# A minibinder interface with a Pseudoclavibacter DUF222 domain-containing protein

## The starting interface

The target was a DUF222 domain-containing protein from an unclassified Pseudoclavibacter, possibly a single domain of it. All structures and binding outcomes described here were computed rather than measured.

Target sequence: MDALLLNERKDEIRQLRAAELTRLADRTSTLDDLLERASTPEGEPLRRLRILQVLVTAGVANAVAVRAIRLAVDEVEESVDRPTTLTLAWLMDARSGARRLDALGDALTDREVAPGRGYPFAAPSRVRR

Starting 88-residue binder: SDELKREIREGLDILAAKASDPATFDEAQFRLDVASFVYYFRKQADTVLIQLFLRHFGREVRNVPVGSPGAEYAAIVRRYRARLAAIP

Modelled complex:
Amino acid sequence: MDALLLNERKDEIRQLRAAELTRLADRTSTLDDLLERASTPEGEPLRRLRILQVLVTAGVANAVAVRAIRLAVDEVEESVDRPTTLTLAWLMDARSGARRLDALGDALTDREVAPGRGYPFAAPSRVRR
Amino acid sequence: SDELKREIREGLDILAAKASDPATFDEAQFRLDVASFVYYFRKQADTVLIQLFLRHFGREVRNVPVGSPGAEYAAIVRRYRARLAAIP
């Protein structure tokens, strides 16, 4: 890789990340919008953003964000040295399916649907199938 | 997975039908039905893209102004039904 091209790539990555954080701070974008962009090939550099920075920029109080990250790590039963350094790459890792994102979502909200109520329509029988 | 997407699609069809019946539409109950739908499938989502789909859908319904007609909710449900087809 030409050294000039490598430096141009680093600047593009910095600009991409800064633009996305600005949209979060301005409320013209949401956390979920950012995660969706990070799921694309063009947005792969966004996966290096720290979860804590993203949450705080989106308006989550620092202490709440730290607790939510720790709760999510505990829920998925992982051993992580410094949970506050985890990035979107950890959150979005395909090997975990959606478990890490689901756990973080629960940690950020207290809203629950009663267990066993299940799907509110013609849900499959919980007993016989 | 294709099985999960099929189940989600079927649920969206039921929700659209509920929102489209002005004789029986109950806004408060409909919003709870969507919350239950989203929660149920979030726990089964096998990809981040399915999880984000569900989160976007739930948020859009929650953001409808209270007092809106069922037709507005039905339009949202139909739009997300179409979006579901594009998810791997």

Binder helices 1 and 2 lay against a target loop bearing Tyr119 and Phe121, while Arg42 and Lys43 of helix 2 formed salt bridges with target Asp102 and Asp106. Helix 3 covered a helical surface where nonpolar target residues Leu35, Met92, Ala98 and Leu101 adjoined acidic Asp32, Asp33 and Glu36.

Each candidate carried mutations in the binder and was compared with its parent, the best design up to that point. Mutations were carried forward only where stated.

## The aromatic loop and the acidic patches

Leu32→Asn/Phe41→Ile/Lys43→Tyr/Arg55→Asn looked like a large step backward in predicted binding, and no reliable pose emerged. In the parent, Leu32 had no stable target contact, Phe41 lay against target Tyr119, and Lys43 and Arg55 paired with target aspartates. Removing both positive charges was a plausible cause, although the individual effects could not be separated.

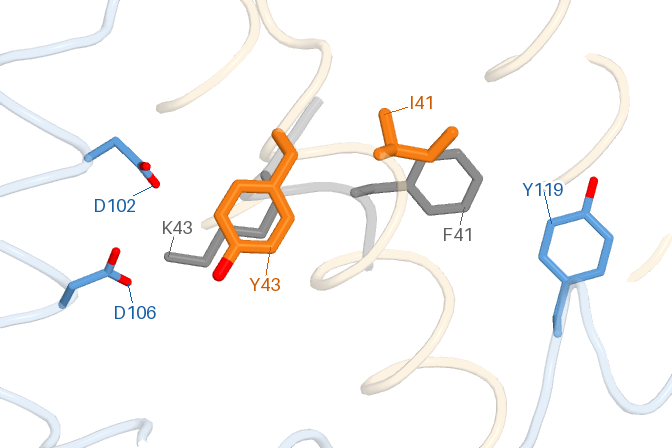
Lys43→Tyr and Phe41→Ile with target Asp102, Asp106 and Tyr119; old side chains are gray, new ones orange and target residues blue. Each close-up shows one of several predicted models, with close polar atoms joined by dashes; the text goes by what most predictions agree on, which may be fewer bonds.

Lys18→Arg would probably leave binding essentially untouched. Both residues rested against target Phe121 from helix 1, consistent with their similarly long, positively charged side chains.

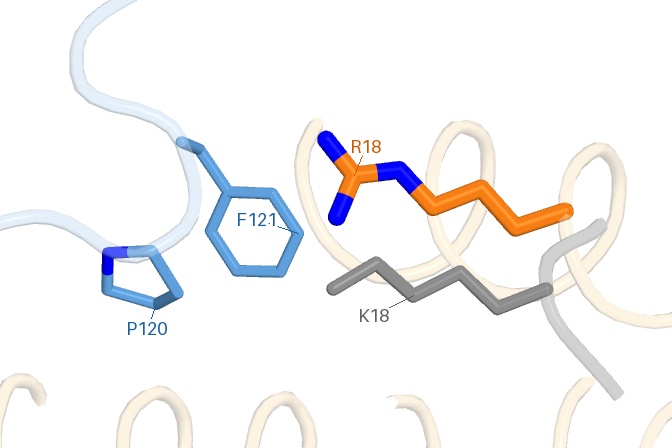
Lys18→Arg with target Pro120 and Phe121.

Arg55→Ala was predicted to make the binder hold the target far less tightly. Arginine had extended from helix 3 to form a salt bridge with target Asp32, which alanine only grazed. Binder Leu52 also lost contact with target Leu101. New contacts from binder Ser36 to target Gly118 and binder Arg59 to target Asp33 apparently did not compensate.

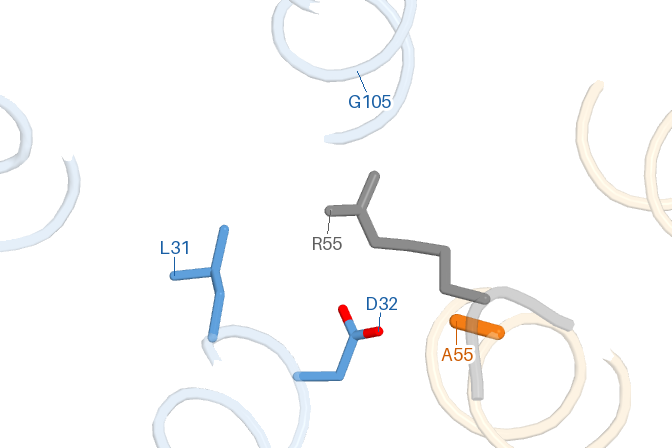
Arg55→Ala with target Leu31, Asp32 and Gly105.

Relative to the parent, Glu7→Asp/Ile14→Ala/Lys43→Glu/Arg55→Asp was modelled as binding far worse, without a dependable pose. Glu7 had made no lasting target contact, whereas Ile14 had leaned on target Phe121. The charge reversals at 43 and 55 would place carboxylates opposite target aspartates, probably turning attraction into repulsion.

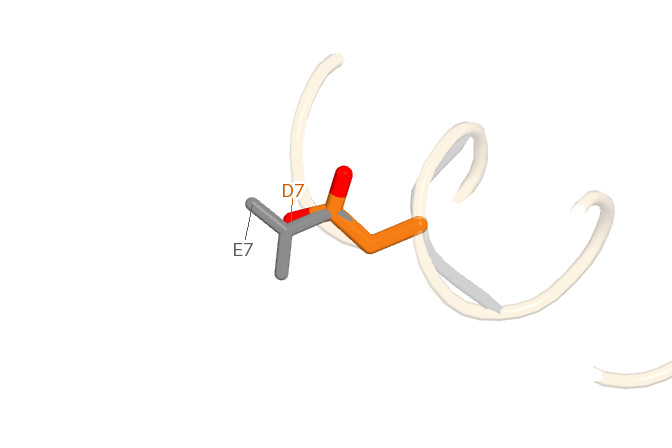
Glu7→Asp, with the variant superposed on the parent's pose and no target residue near enough to draw.

Introducing Lys18→Trp had no appreciable effect on predicted binding. Tryptophan gave up the contact with target Phe121 and only brushed Ala123. Meanwhile, binder Asp33 reached target Phe121 and binder Tyr39 reached target Ala114, possibly offsetting the loss.

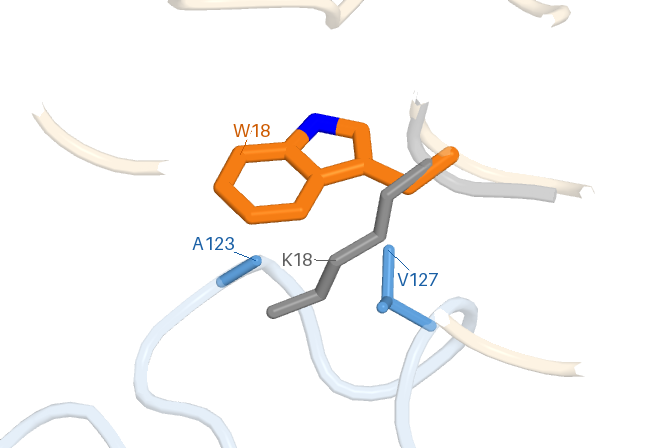
Lys18→Trp with target Ala123 and Val127, the parent superposed on the new pose.

## The nonpolar face of helix 3

The Leu52→Ile candidate appeared about even with the parent in the predictions. Leucine had nestled among target Asp32, Leu35, Glu36 and Leu101. Isoleucine retained Leu35 and Glu36, suggesting that a branched hydrocarbon of the same size could serve without reproducing every contact.

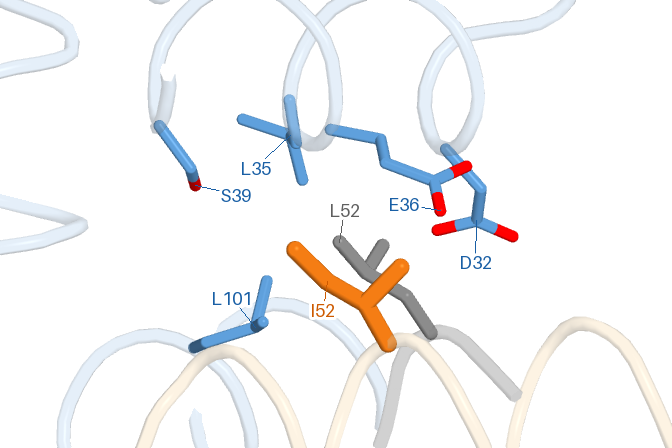
Leu52→Ile with target Asp32, Leu35, Glu36, Ser39 and Leu101.

Leu52→Met was expected to compromise binding severely, and the binder could not be placed with confidence. Methionine is also nonpolar, but it is longer, unbranched and more flexible. The site beside target Leu35 may therefore have selected for shape as well as hydrophobicity.

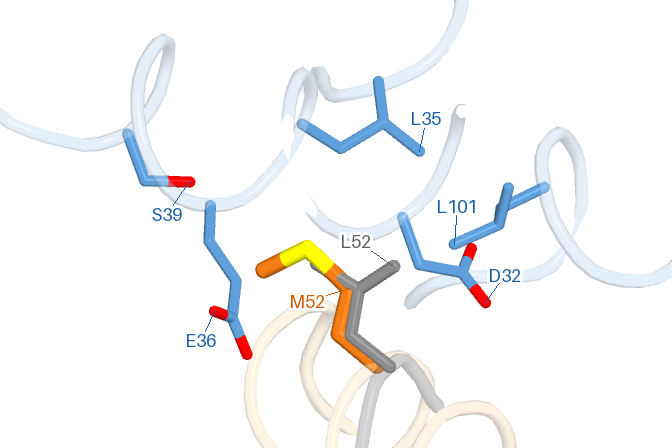
Leu52→Met with target Asp32, Leu35, Glu36, Ser39 and Leu101.

With Val48→Ser, the binder was predicted to attach much less tightly and had no well-defined pose. Valine had met target Met92 near the start of helix 3. A small hydroxyl-bearing side chain presumably covered this nonpolar surface poorly.

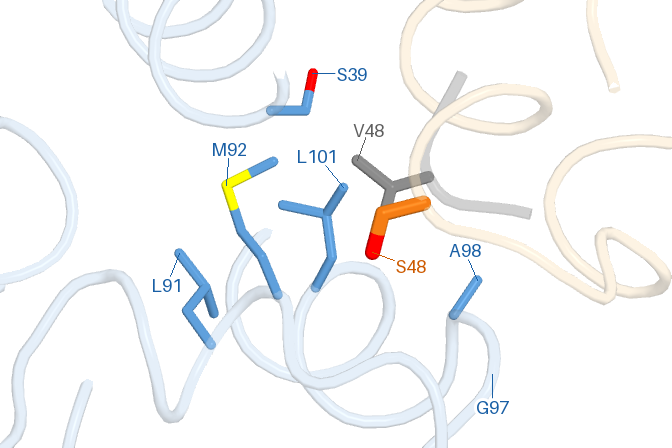
Val48→Ser with target Leu91, Met92, Ala98 and Leu101.

## Across the binding helices and their charged edges

Against the parent, Gly11→Arg/Phe41→Asn/Leu49→Pro/Arg55→Gly showed far worse computed binding and no credible pose. The Gly11 backbone had hydrogen-bonded to target Tyr119, which Phe41 also contacted, and Leu49 had skimmed target Ser39. Besides removing the Arg55 salt bridge, this set put proline and glycine into helix 3, where both could destabilize the fold.

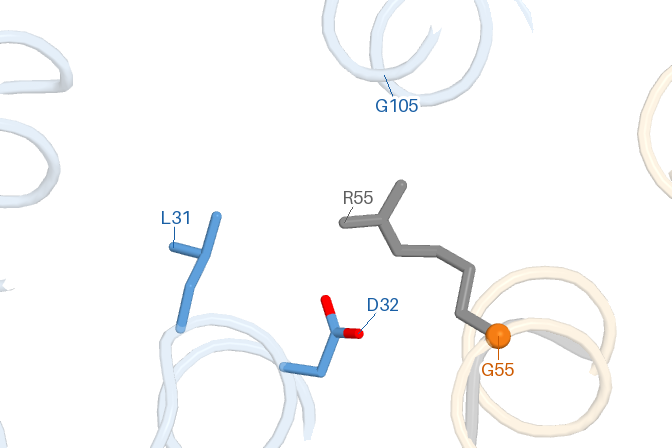
Arg55→Gly with target Leu31, Asp32 and Gly105, the variant superposed on the parent's pose.

Lys43→Phe greatly impaired predicted binding, leaving the pose uncertain. A neutral ring could not replace the lysine's salt bridges to target Asp102 and Asp106. This single mutation supported a need for positive charge here, in keeping with the earlier tyrosine and glutamate candidates.

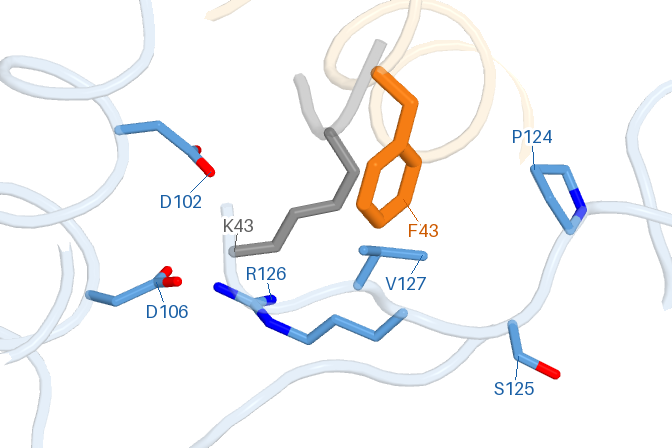
Lys43→Phe with target Asp102, Asp106 and Pro124 through Val127.

Arg59→Asn looked roughly neutral for modelled binding. The helix 3 residue's salt bridge to target Asp32 dwindled to a marginal contact, while binder Asp33 gained contact with target Phe121. Arg59 thus seemed a more dispensable partner for that aspartate than Arg55.

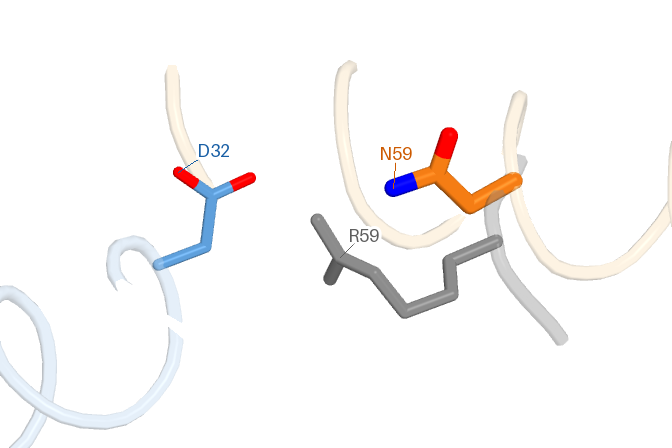
Arg59→Asn with target Asp32.

Lys18→Arg/Phe41→Gly/Gln51→Tyr/His56→Lys was predicted to improve binding, and this candidate became the parent. Tyr51 kept the glutamine's contacts with target Ala98, Leu101 and Asp102 and added a hydrogen bond to Asp102. Lys56 formed salt bridges with target Asp33 and Glu36, where histidine had offered packing and a hydrogen bond. Binder Val48 and Leu49 also settled against target Leu101 and Ser39, respectively.

Conversely, positions 18 and 41 lost their aromatic partners, Arg42 lost its salt bridges, and Arg55 no longer lay closely against target Asp32. The better chemical match at 51 and 56 may have outweighed these losses, but neither mutation was tested alone.

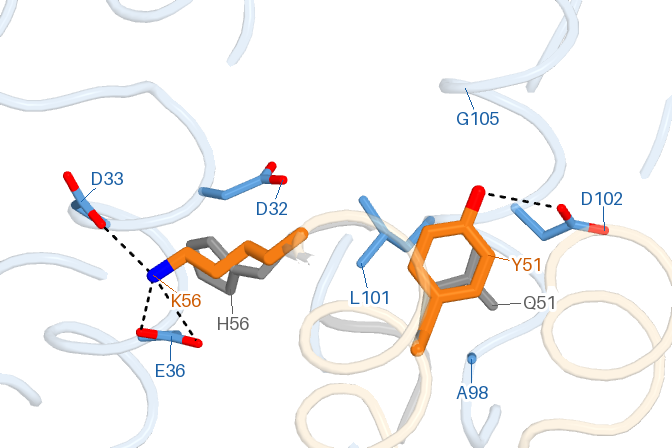
Gln51→Tyr and His56→Lys with target Asp32, Asp33, Glu36, Ala98, Leu101 and Asp102.

Gly11→Phe/Ala45→Tyr/Thr47→Val/Leu52→Val gave a binder expected to hold the target less tightly than the new parent. Position 11, by then without a stable contact, reached target Tyr119 and Pro120, and helix 2 gained contacts along the same loop. Positions 45 and 47, in the loop before helix 3, still only grazed target Ala98. However, both the shortened residue 52 and binder Val48 lost target Leu101. Thinner packing there may have contributed, although Ile52 had lost that contact without penalty.

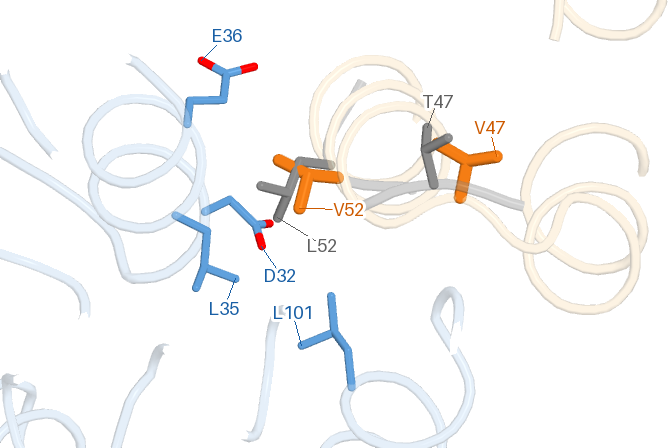
Leu52→Val and Thr47→Val with target Asp32, Leu35, Glu36 and Leu101.

Compared with the parent, Leu52→Lys was predicted to bind far worse, and no trustworthy pose was found. Although target Asp32 and Glu36 were close, lysine would replace a compact hydrocarbon beside target Leu35 and Leu101 with a long, charged chain. As with methionine, poor shape was a likely factor, perhaps compounded by partial burial of the charge.

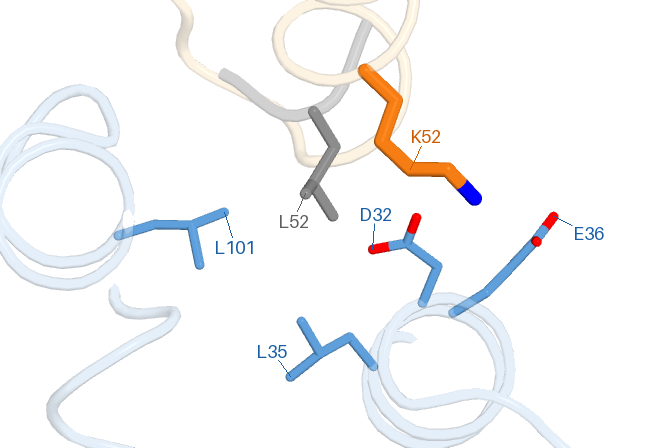
Leu52→Lys with target Asp32, Leu35, Glu36 and Leu101.

## Helix 2 and its junction with helix 3

Introducing Asp33→Arg/Tyr39→Thr/Asp46→Ala/Leu49→Asn strongly impaired computed binding, and the pose shifted. Binder position 33 lost target Tyr119. Thr39 traded the tyrosine's packing against target Ala114 and Pro115 for a hydrogen bond to the Gly118 backbone, and Asn49 likewise hydrogen-bonded to target Ser39 in place of packing. Position 46 remained marginal beside target Gly97 and Ala98. Binder Arg42 recovered its salt bridges, while Arg59 lost its own. The added polar contacts may have been poor substitutes for buried surface.

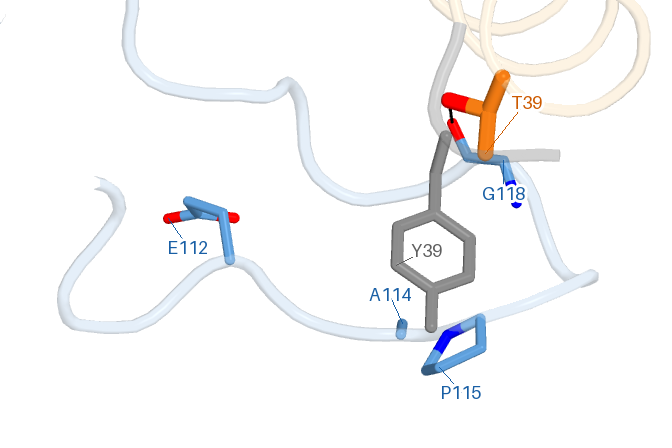
Tyr39→Thr with target Glu112, Ala114, Pro115 and Gly118.

Leu54→Val looked like an improvement in predicted binding and was carried forward. Neither side chain at this helix 3 position made stable contact with the target. Nevertheless, binder Tyr40 came to rest against target Tyr119, and Arg42 regained salt bridges with target Asp102 and Asp106. The effect was presumably indirect, perhaps through altered packing between the binder's helices; the local contacts did not explain it.

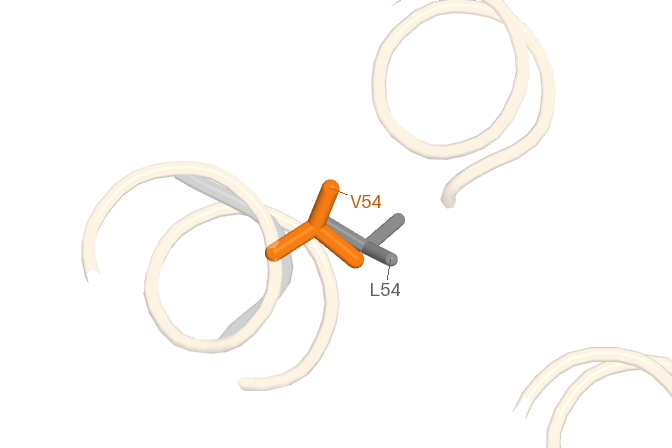
Leu54→Val, with no target residue near enough to draw.

Arg18→Lys/Gln29→Glu/Gln44→Arg/Tyr51→Asn would probably compromise binding relative to the Val54 parent. Residue 18 moved from target Phe121 to Tyr119, near the like charge of target Arg117. Binder Glu29, at a position previously without stable contact, formed a salt bridge with Arg117, as did binder Asp33. Arg44 lost the glutamine's contact with target Pro124 and only brushed Phe121. Asn51 kept target Ala98 and Leu101 but lost Asp102. That loss was consistent with a useful role for Tyr51, without isolating it.

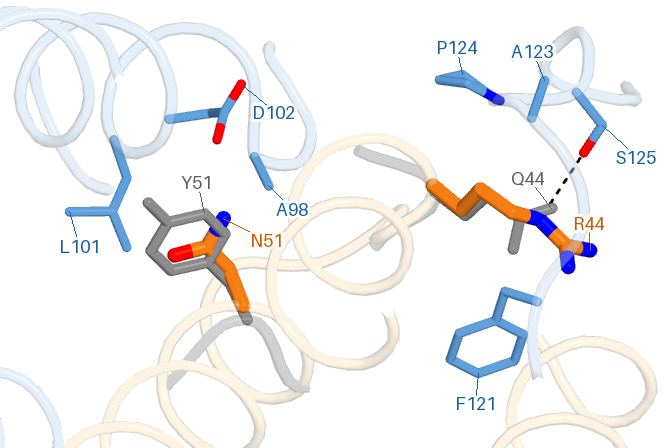
Tyr51→Asn and Gln44→Arg with target Ala98, Leu101, Asp102, Phe121 and Pro124.

## The complex and the target's preferences

The best design overall carried Lys18→Arg/Phe41→Gly/Gln51→Tyr/Leu54→Val/His56→Lys. It was predicted to bind better than the starting design, with a confidently modelled interface.

Final binder: SDELKREIREGLDILAARASDPATFDEAQFRLDVASFVYYGRKQADTVLIYLFVRKFGREVRNVPVGSPGAEYAAIVRRYRARLAAIP

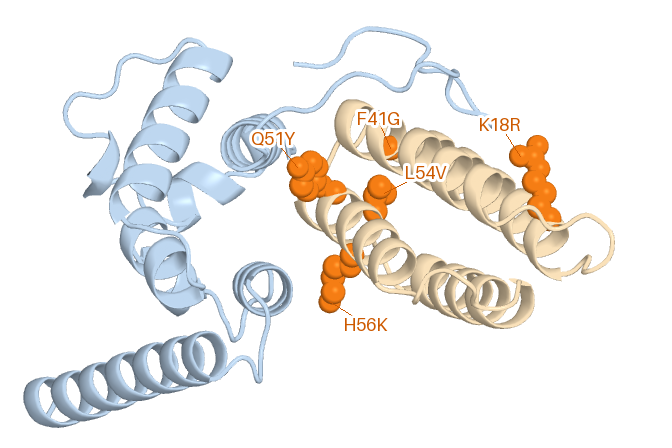
The final complex, with the target pale blue, the binder pale orange and side chains that differ from the start shown as orange spheres.

The predictions favored positive binder side chains opposite both acidic patches: Lys43, accompanied by Arg42, at target Asp102 and Asp106, and Arg55, accompanied by Lys56, at target Asp32, Asp33 and Glu36. Single mutations marked Lys43 and Arg55 as especially important, whereas position 59 tolerated loss of its charge.

Between the patches, the models preferred compact, branched nonpolar residues: valine at binder position 48 against target Met92 and Leu101, and leucine or isoleucine at 52 against target Leu35. Tyr51 suited the boundary between target Leu101 and Asp102, although its support, like that of Lys56, came only from combined mutations. Val54 appeared to help indirectly.

Binder Ile14, Leu15, Phe37, Tyr39 and Tyr40 supplied nonpolar and aromatic cover for the target loop from Ala114 to Phe121. Position 18 was permissive, and the final design did without an aromatic ring at 41. The predictions argued against removing or reversing the charges at 43 and 55, placing a small polar residue at 48, or putting a long, unbranched side chain at 52.